Biochemist: This site on the conjugative transposon protein TraO from Tenacibaculum mixes hydrophobic side chains, acidic groups and exposed loop backbone. How does a binder cover the greasy parts while satisfying the polar ones?

The target is: MSYTLRKILLGLILIFYIPISHGQSNKSVSALAGYTDNGISTFVSFSYSLDDIKYNFFELGMYSGYLNEQQTNYDIDVTIHTATLGYFKRLEFLSTHNGLILTFAGLGGVLGNESINGGNSDLPNGALITSKGGSIYGGFAAIHTNLYLTNRLSLLGRYTHFYHVNSEIGKSKFMIGLGLRYVLY

The starting 90-residue minibinder is: SNVSVTVNADEPFPQIEIVSKEDLLIDYLRAIIEILEDPKYSDYTIIVPAPNPENREKIRQVVEPLLDGDKEKALEVARKLLEEAEEEAQ

Predicted structure:
């Protein structure tokens, strides 16, 4: 394949990405809400790329999870607040060639706090519980799918699997979420 | 048996409920000690549903060290309280 033909093919590939995005963009913010085990969760993040966020990015995020277990005589409230830092790379085979739908896989670290019953041994109705939570750390893996609605705004779907090494409430947790991603200059 | 121990390994977290049919302090303390001594349950949370107020306050003395992660202190307190309860039952 000649050098000129190869450049033409690369140019055509890049053109399929242009209709939804102008110029390079290094930064974005995202907000998601979703489901976690026996509860709901939220995730907000800032992403930065040395190149373009359409190909790869670093992500700094804040996760909040609100879990509840109901028993006949008492409820156990569990809250989780963590900061995340990760790296995401585009999965080309799960992304469209025109750049409308982009799918990423990512890995990262997690640091934060879990709280059982607000740190109180007293449950409703006089029950006692022997755990209160504490600081947690670990990692995460995620699949992040992005559908552009405009040049700056995207609909975001995400599955995150957390592993909290020292968690008192279980080491593996997940979030399935939907939200929005907004590109910054 | 006068004691019911319910083990939930996963949801929303690993936990063990201890119920005494007659609400006897001895039942609670024996079950707590057995669980704390068993390495299988080292990551489990213990829940005691609705003990009477007198038993609740004594069990709280065992719970407080556990909240701080001091399992050895909790066992020491639990064994002391069990000995006292067994003598009162005579």
């Amino acid at each position: 394949m000649s050098y000129t033909l190869r450049k033409i093919l690369l140019g055509l590939i890049l053109i399929f990405y242009i209709p939804i995005s102008h110029g390079q963009s290094n930064k974005s913010v995202s907000a998601l809400a979703g489901y976690t085990d026996n509860g709901i969760s939220t995730f907000v993040s800032f992403s930065y790329s040395l190149d373009d966020i359409k190909y790869n990015f670093f992500e700094l995020g804040m996760y909040s999870g609100y879990l509840n277990e109901q028993q006949t005589n008492y409820d156990i409230d569990v809250t989780i607040h963590t900061a995340t830092l990760g790296y995401f790379k585009r999965l080309e085979f799960l992304s469209t060639h025109n750049g409308l739908i982009l799918t990423f896989a990512g890995l990262g670290g997690v640091l934060g706090n879990e709280s059982i019953n607000g740190g109180n041994s007293d449950l409703p109705n006089g029950a006692l519980i022997t755990s209160k939570g504490g600081s947690i750390y670990g990692g995460f893996a995620a699949i992040h799918t992005n559908l552009y609605l405009t040049n700056r705004l995207s609909l975001l779907g995400r599955y995150t699997h957390f592993y909290h090494v020292n968690s008192e409430i279980g080491k593996s947790k997940f979030m399935i979420g939907l939200g929005l991603r907004y590109v910054l200059y | 048996s006068n004691v019911s121990v319910t083990v939930n390994a996963d949801e929303p977290f690993p936990q063990i409920e201890i119920v005494s049919k007659e609400d006897l302090l001895i039942d609670y303390l024996r079950a707590i000690i057995e669980i704390l001594e068993d390495p299988k349950y080292s990551d489990y949370t213990i829940i005691v549903p609705a003990p009477n107020p007198e038993n609740r306050e004594k069990i709280r003395q065992v719970v407080e060290p556990l909240l701080d992660g001091d399992k050895e202190k909790a066992l020491e307190v639990a064994r002391k309280l069990l000995e006292e309860a067994e003598e009162e039952a005579q």

Structural biologist: All structures and binding effects here are computed estimates, untested by experiment. Initially, the binder's third strand pairs with the backbone of target L128 and T130, and its second helix lies against the same loop. Binder F13 meets a hydrophobic patch around target I76 and I169.

Biochemist: What does P12->Y do in the binder loop beside F13?

Structural biologist: The modelled interface improves, and this becomes the baseline. Proline rests against target E69, whereas tyrosine contacts target D37 and makes a backbone hydrogen bond with G170. Proline lacks an amide hydrogen and restricts the chain, so its removal may matter more than the new ring. Elsewhere, binder A50 gains backbone pairing with target G126.

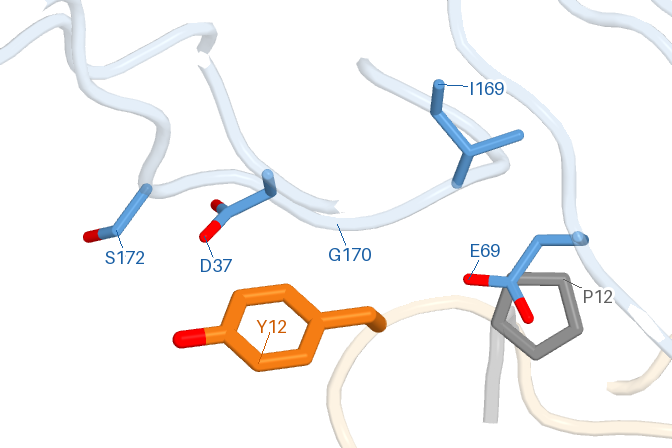
P12->Y near target D37, E69 and G170, with the old side chain gray, the new one orange and target residues blue. In every panel, a dashed line is a polar contact in that particular model; the text counts only contacts that most of the models share.

Biochemist: What about A50->S in the third strand, with R60->Y in the second helix?

Structural biologist: The pair is predicted to impair binding severely. In the baseline, A50 pairs with target G126, while R60 forms a salt bridge with target D122 and leans on L128. The variant cannot be placed reliably, so its contacts are unknown. Losing the charge pair is a plausible cause, but the serine could contribute.

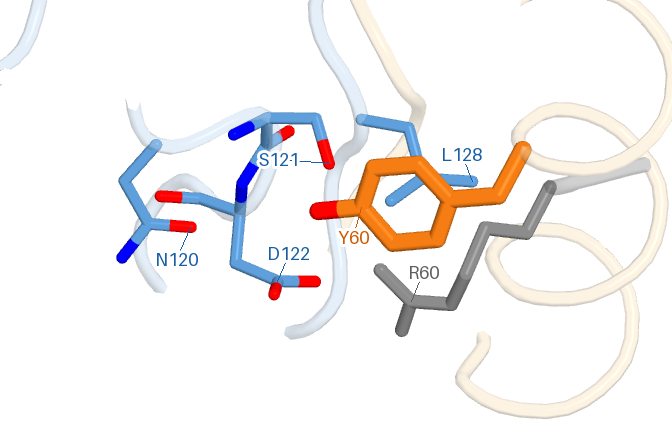
R60->Y, overlaid on the baseline pose, near target S121, D122 and L128.

Biochemist: Suppose Y12->P is combined with Q15->M in the second strand?

Structural biologist: Predicted binding is about unchanged, so the baseline stays. Proline gives up the backbone bond to target G170, and methionine trades a hydrogen bond to target Q71 for packing against Q71 and I76. That extra nonpolar contact may offset the loss in the loop.

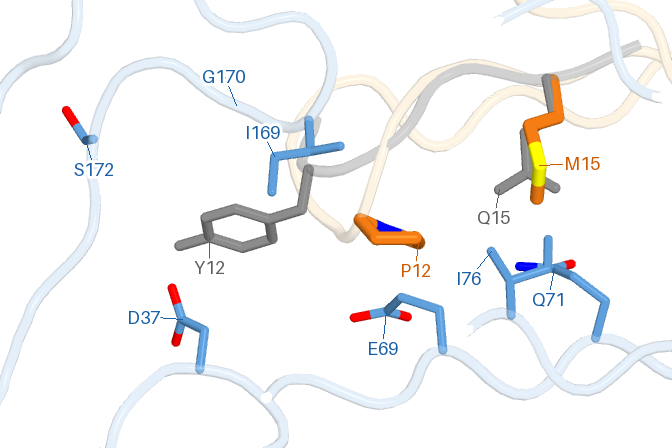
Y12->P and Q15->M with target E69, Q71, I76 and G170.

Biochemist: How does A50->V fare alongside L67->R in the binder's second helix?

Structural biologist: Together they are predicted to stabilize the complex, and both enter the baseline. Leucine simply lies against target T130, S131 and K132. Arginine hydrogen-bonds to the backbone of target G119, I129 and S131, a good use of a long side chain tipped with donors for loop carbonyls. Valine, which suits strands, preserves the pairing with target G126, and neighbouring binder P49 now touches target A127. Either replacement could supply the gain.

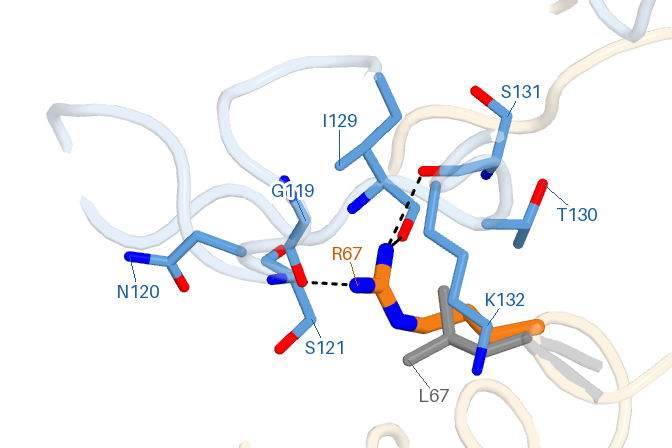
Binder L67->R among target G119, I129, T130 and S131.

Biochemist: And P49->F alone, in the third strand?

Structural biologist: The modelled interface is no better or worse, and proline stays. Phenylalanine keeps the contact with target A127 and reaches Y74, but binder Q15 loses its hydrogen bond to target Q71. The aromatic gain and the polar loss may cancel.

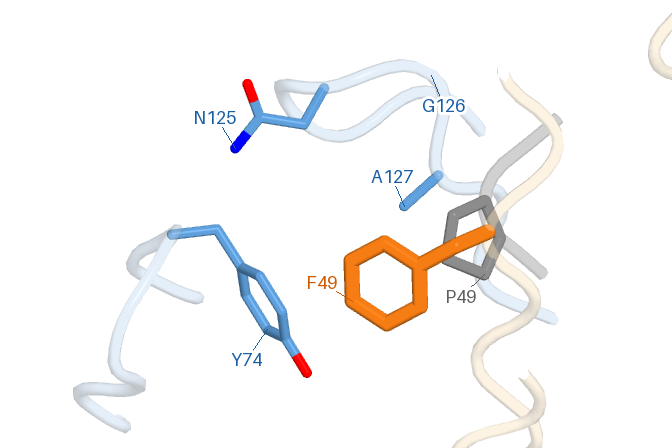
P49->F beside target Y74 and A127.

Biochemist: What happens with I46->S in that strand, plus R67->L?

Structural biologist: This is expected to hurt badly, and no dependable bound arrangement emerges. Baseline I46 pairs with the backbone of target T130 and packs against that residue. Serine is less favorable in a strand, and leucine cannot reproduce arginine's side-chain bonds to the target loop. Earlier baselines accommodate leucine, so I suspect the serine or the combination.

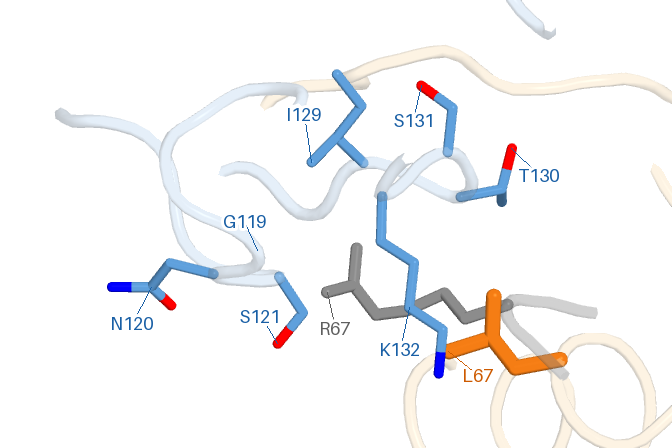
Binder R67->L, overlaid on the baseline pose, near target G119, I129 and S131.

Biochemist: Does L66->R in the second helix change anything?

Structural biologist: It is expected to make little difference and is not kept. Both side chains lie against target T130. Arginine's hydrocarbon stem probably stands in for leucine, while its charged tip finds no partner.

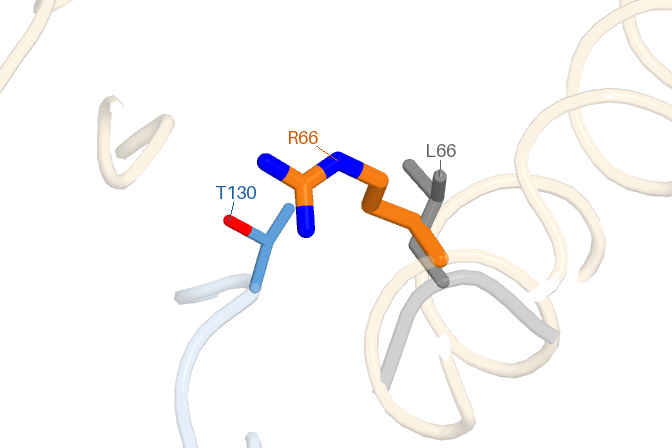
L66->R next to target T130.

Biochemist: Back in the binder loop, what about Y12->L?

Structural biologist: Predicted binding holds level, so tyrosine remains. In this baseline it contacts target D37, L67, E69 and I169. Leucine touches target L67, E69 and V78, and its backbone hydrogen-bonds to E69. The surface seems to accept an aliphatic side chain as readily as a ring.

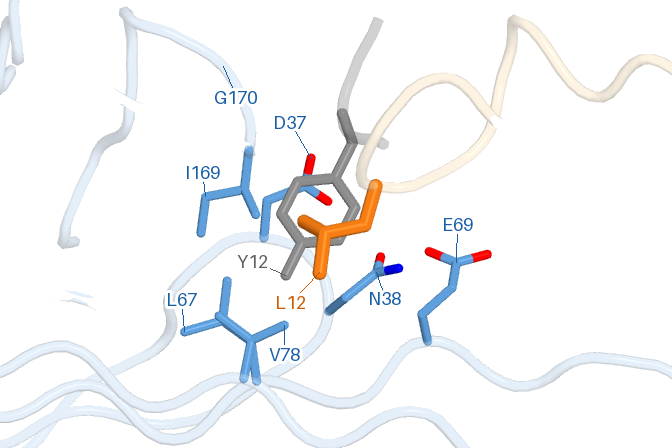
Y12->L amid target D37, L67, E69 and V78.

Biochemist: How about R67->P in the binder?

Structural biologist: It is predicted to destabilize the complex greatly, leaving no trustworthy placement. Proline cannot donate arginine's hydrogen bonds to target G119, I129 and S131, and it may also distort the helix. Since leucine lacks those bonds too and still permits a modelled complex, backbone strain or lost packing probably adds to the damage.

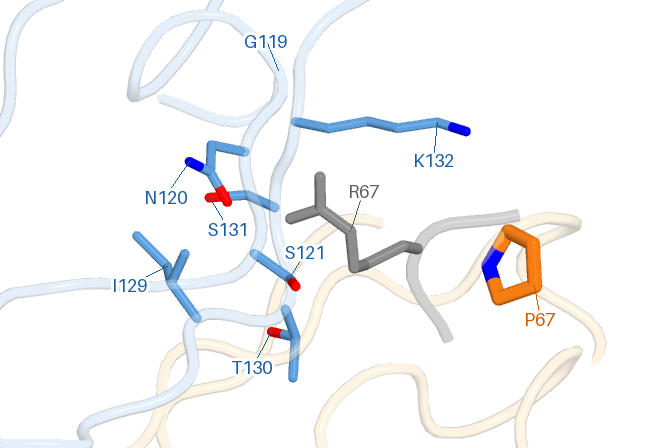
Binder R67->P, overlaid on the baseline pose, near target G119, S131 and K132.

Biochemist: And shortening a loop acid with E11->D?

Structural biologist: The modelled interface is essentially unaffected, and E11 stays. Glutamate only grazes target G170 and S172, and aspartate just brushes G170. With the charge preserved and so little contact, there seems little to gain or lose.

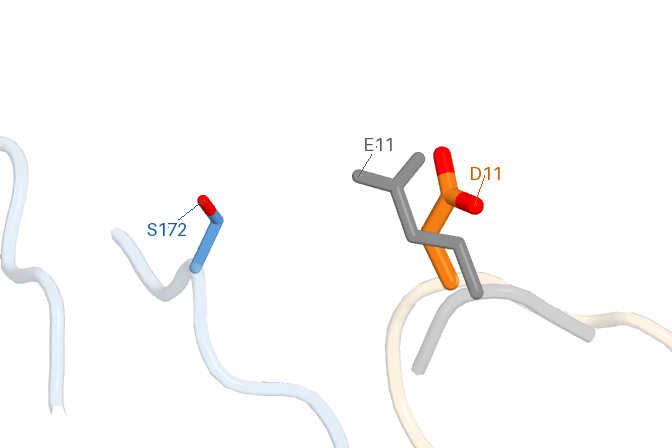
E11->D near target S172.

Biochemist: What follows from E17->M in the second strand, with I46->A?

Structural biologist: No clear change in binding is predicted, and neither is adopted. Methionine exchanges the hydrogen bond to target Y74 for contact with T72. Alanine retains isoleucine's backbone bonds and packing with target T130. That suggests position 46 works mainly through its main chain, so lost bulk alone is unlikely to explain the earlier serine variant.

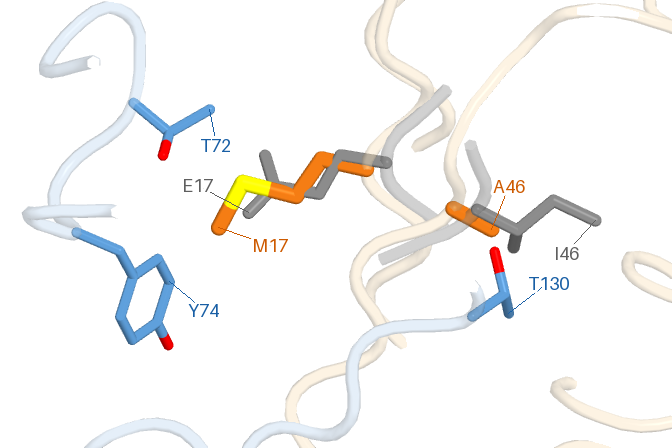
I46->A and E17->M with target T72, Y74 and T130.

Biochemist: What if the second helix takes R56->H and R60->F?

Structural biologist: The complex is predicted to be about as stable, so both arginines remain. Histidine replaces a hydrogen bond to the target G126 backbone with one to D122. Phenylalanine loses the salt bridge to target D122 but still covers L128. That bridge thus appears dispensable here, perhaps because histidine gives the acid another partner.

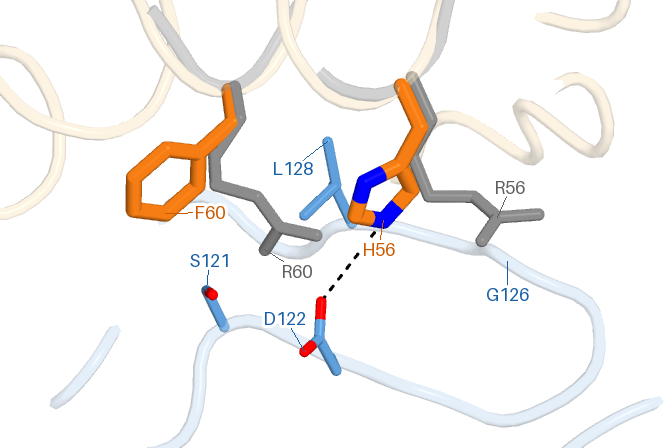
R56->H and R60->F around target D122, G126 and L128.

Biochemist: What does a ring do in L66->F?

Structural biologist: It is expected neither to help nor to hurt, and leucine stays. Phenylalanine meets only target T130, as leucine and arginine do, so its larger surface apparently finds nothing more to cover.

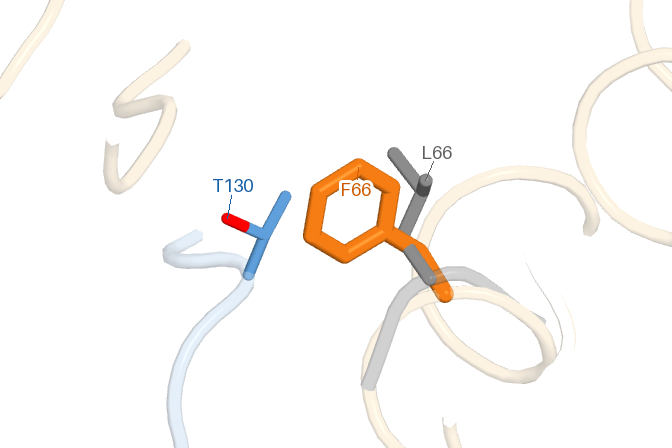
L66->F beside target T130.

Biochemist: And D10->N in the loop, with E64->D in the second helix?

Structural biologist: Predicted binding scarcely moves, leaving the baseline in place. Asparagine turns a like-charge approach to target E69 into a hydrogen bond, while the shorter acid at 64 loses a faint contact with target S121. Relieving repulsion looks favorable, and the contacts do not explain why no benefit follows.

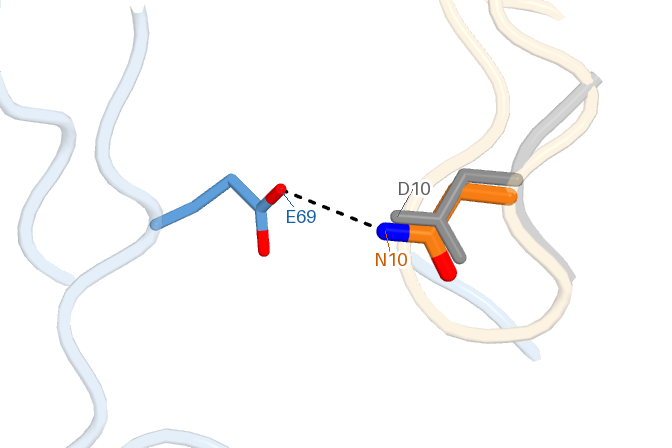
D10->N near target E69.

Biochemist: How does Q15->K combine with P49->F?

Structural biologist: The pair is predicted to improve binding and becomes the baseline. Where glutamine hydrogen-bonds to target Q71, lysine lies along Q71 and E69 and forms a salt bridge with E69. Phenylalanine again adds target Y74 to the A127 contact, and binder E17 gains packing against Y74. Because P49->F alone is neutral, lysine seems to make the difference, although it may need the ring alongside it.

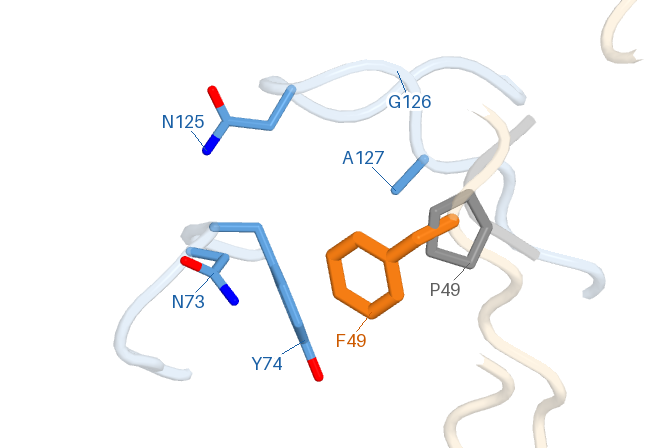
P49->F with target N73, Y74 and A127.

Biochemist: What about Y12->L together with I47->A in the third strand?

Structural biologist: The modelled interface deteriorates sharply. Isoleucine sits against target Y74, which alanine hardly reaches. Leucine still contacts target N38 and L67 but lacks the backbone bond to G170, and binder E64 loses a hydrogen bond to target S121. Y12->L is neutral on the previous baseline, which points toward lost packing at 47, though that replacement is never seen alone.

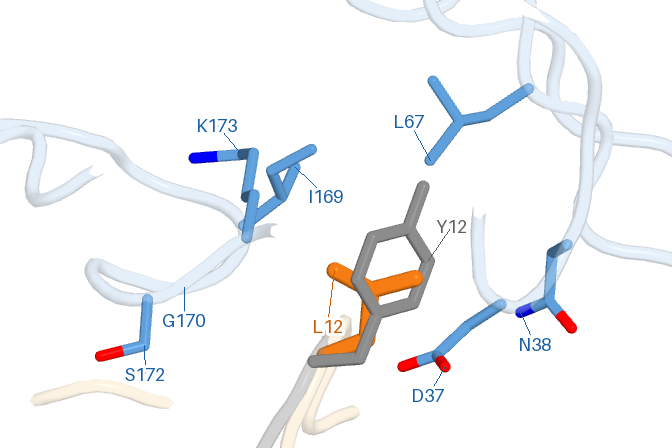
Y12->L near target D37, N38, L67 and G170.

Biochemist: Which design comes out best overall?

Structural biologist: The one carrying P12->Y, Q15->K, P49->F, A50->V and L67->R, which is predicted to bind far better than the start.

Its sequence is: SNVSVTVNADEYFPKIEIVSKEDLLIDYLRAIIEILEDPKYSDYTIIVFVPNPENREKIRQVVEPLRDGDKEKALEVARKLLEEAEEEAQ

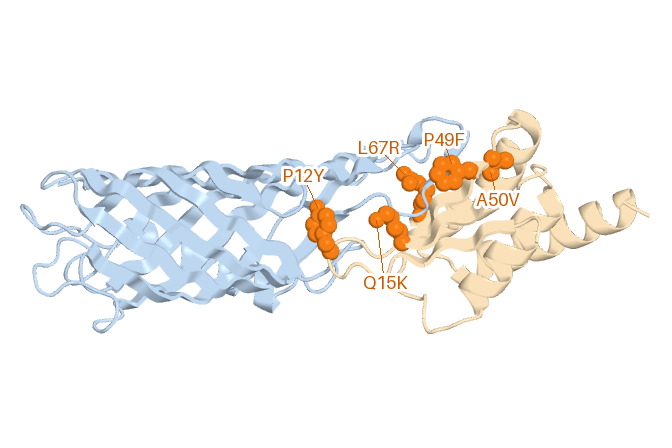
The final complex, with the target pale blue, the binder pale orange and side chains differing from the start as orange spheres.

Biochemist: So what does this target want from a binder?

Structural biologist: The predictions favor a strand whose positions 46, 48 and 50 pair with the backbone of target T130, L128 and G126. Beside it, they favor a helix that covers target L128 and offers arginine at 67 to the loop backbone. Target D122 has a polar partner in the tolerated arrangements, either binder R60 or H56.

Around target Y74, the preferred design keeps a sizeable hydrophobic residue at 47 and combines phenylalanine at 49 with lysine at 15, which complements target E69. In the binder loop, F13 covers target I76 and I169, with tyrosine at 12, though leucine serves in one setting. Binder positions 11 and 66 appear indifferent to the replacements tried.

The predictions argue against proline at binder 67. They also disfavor serine at 46 with leucine at 67, serine at 50 with tyrosine at 60, and alanine at 47 with leucine at 12, all combinations that alter the pairing strand.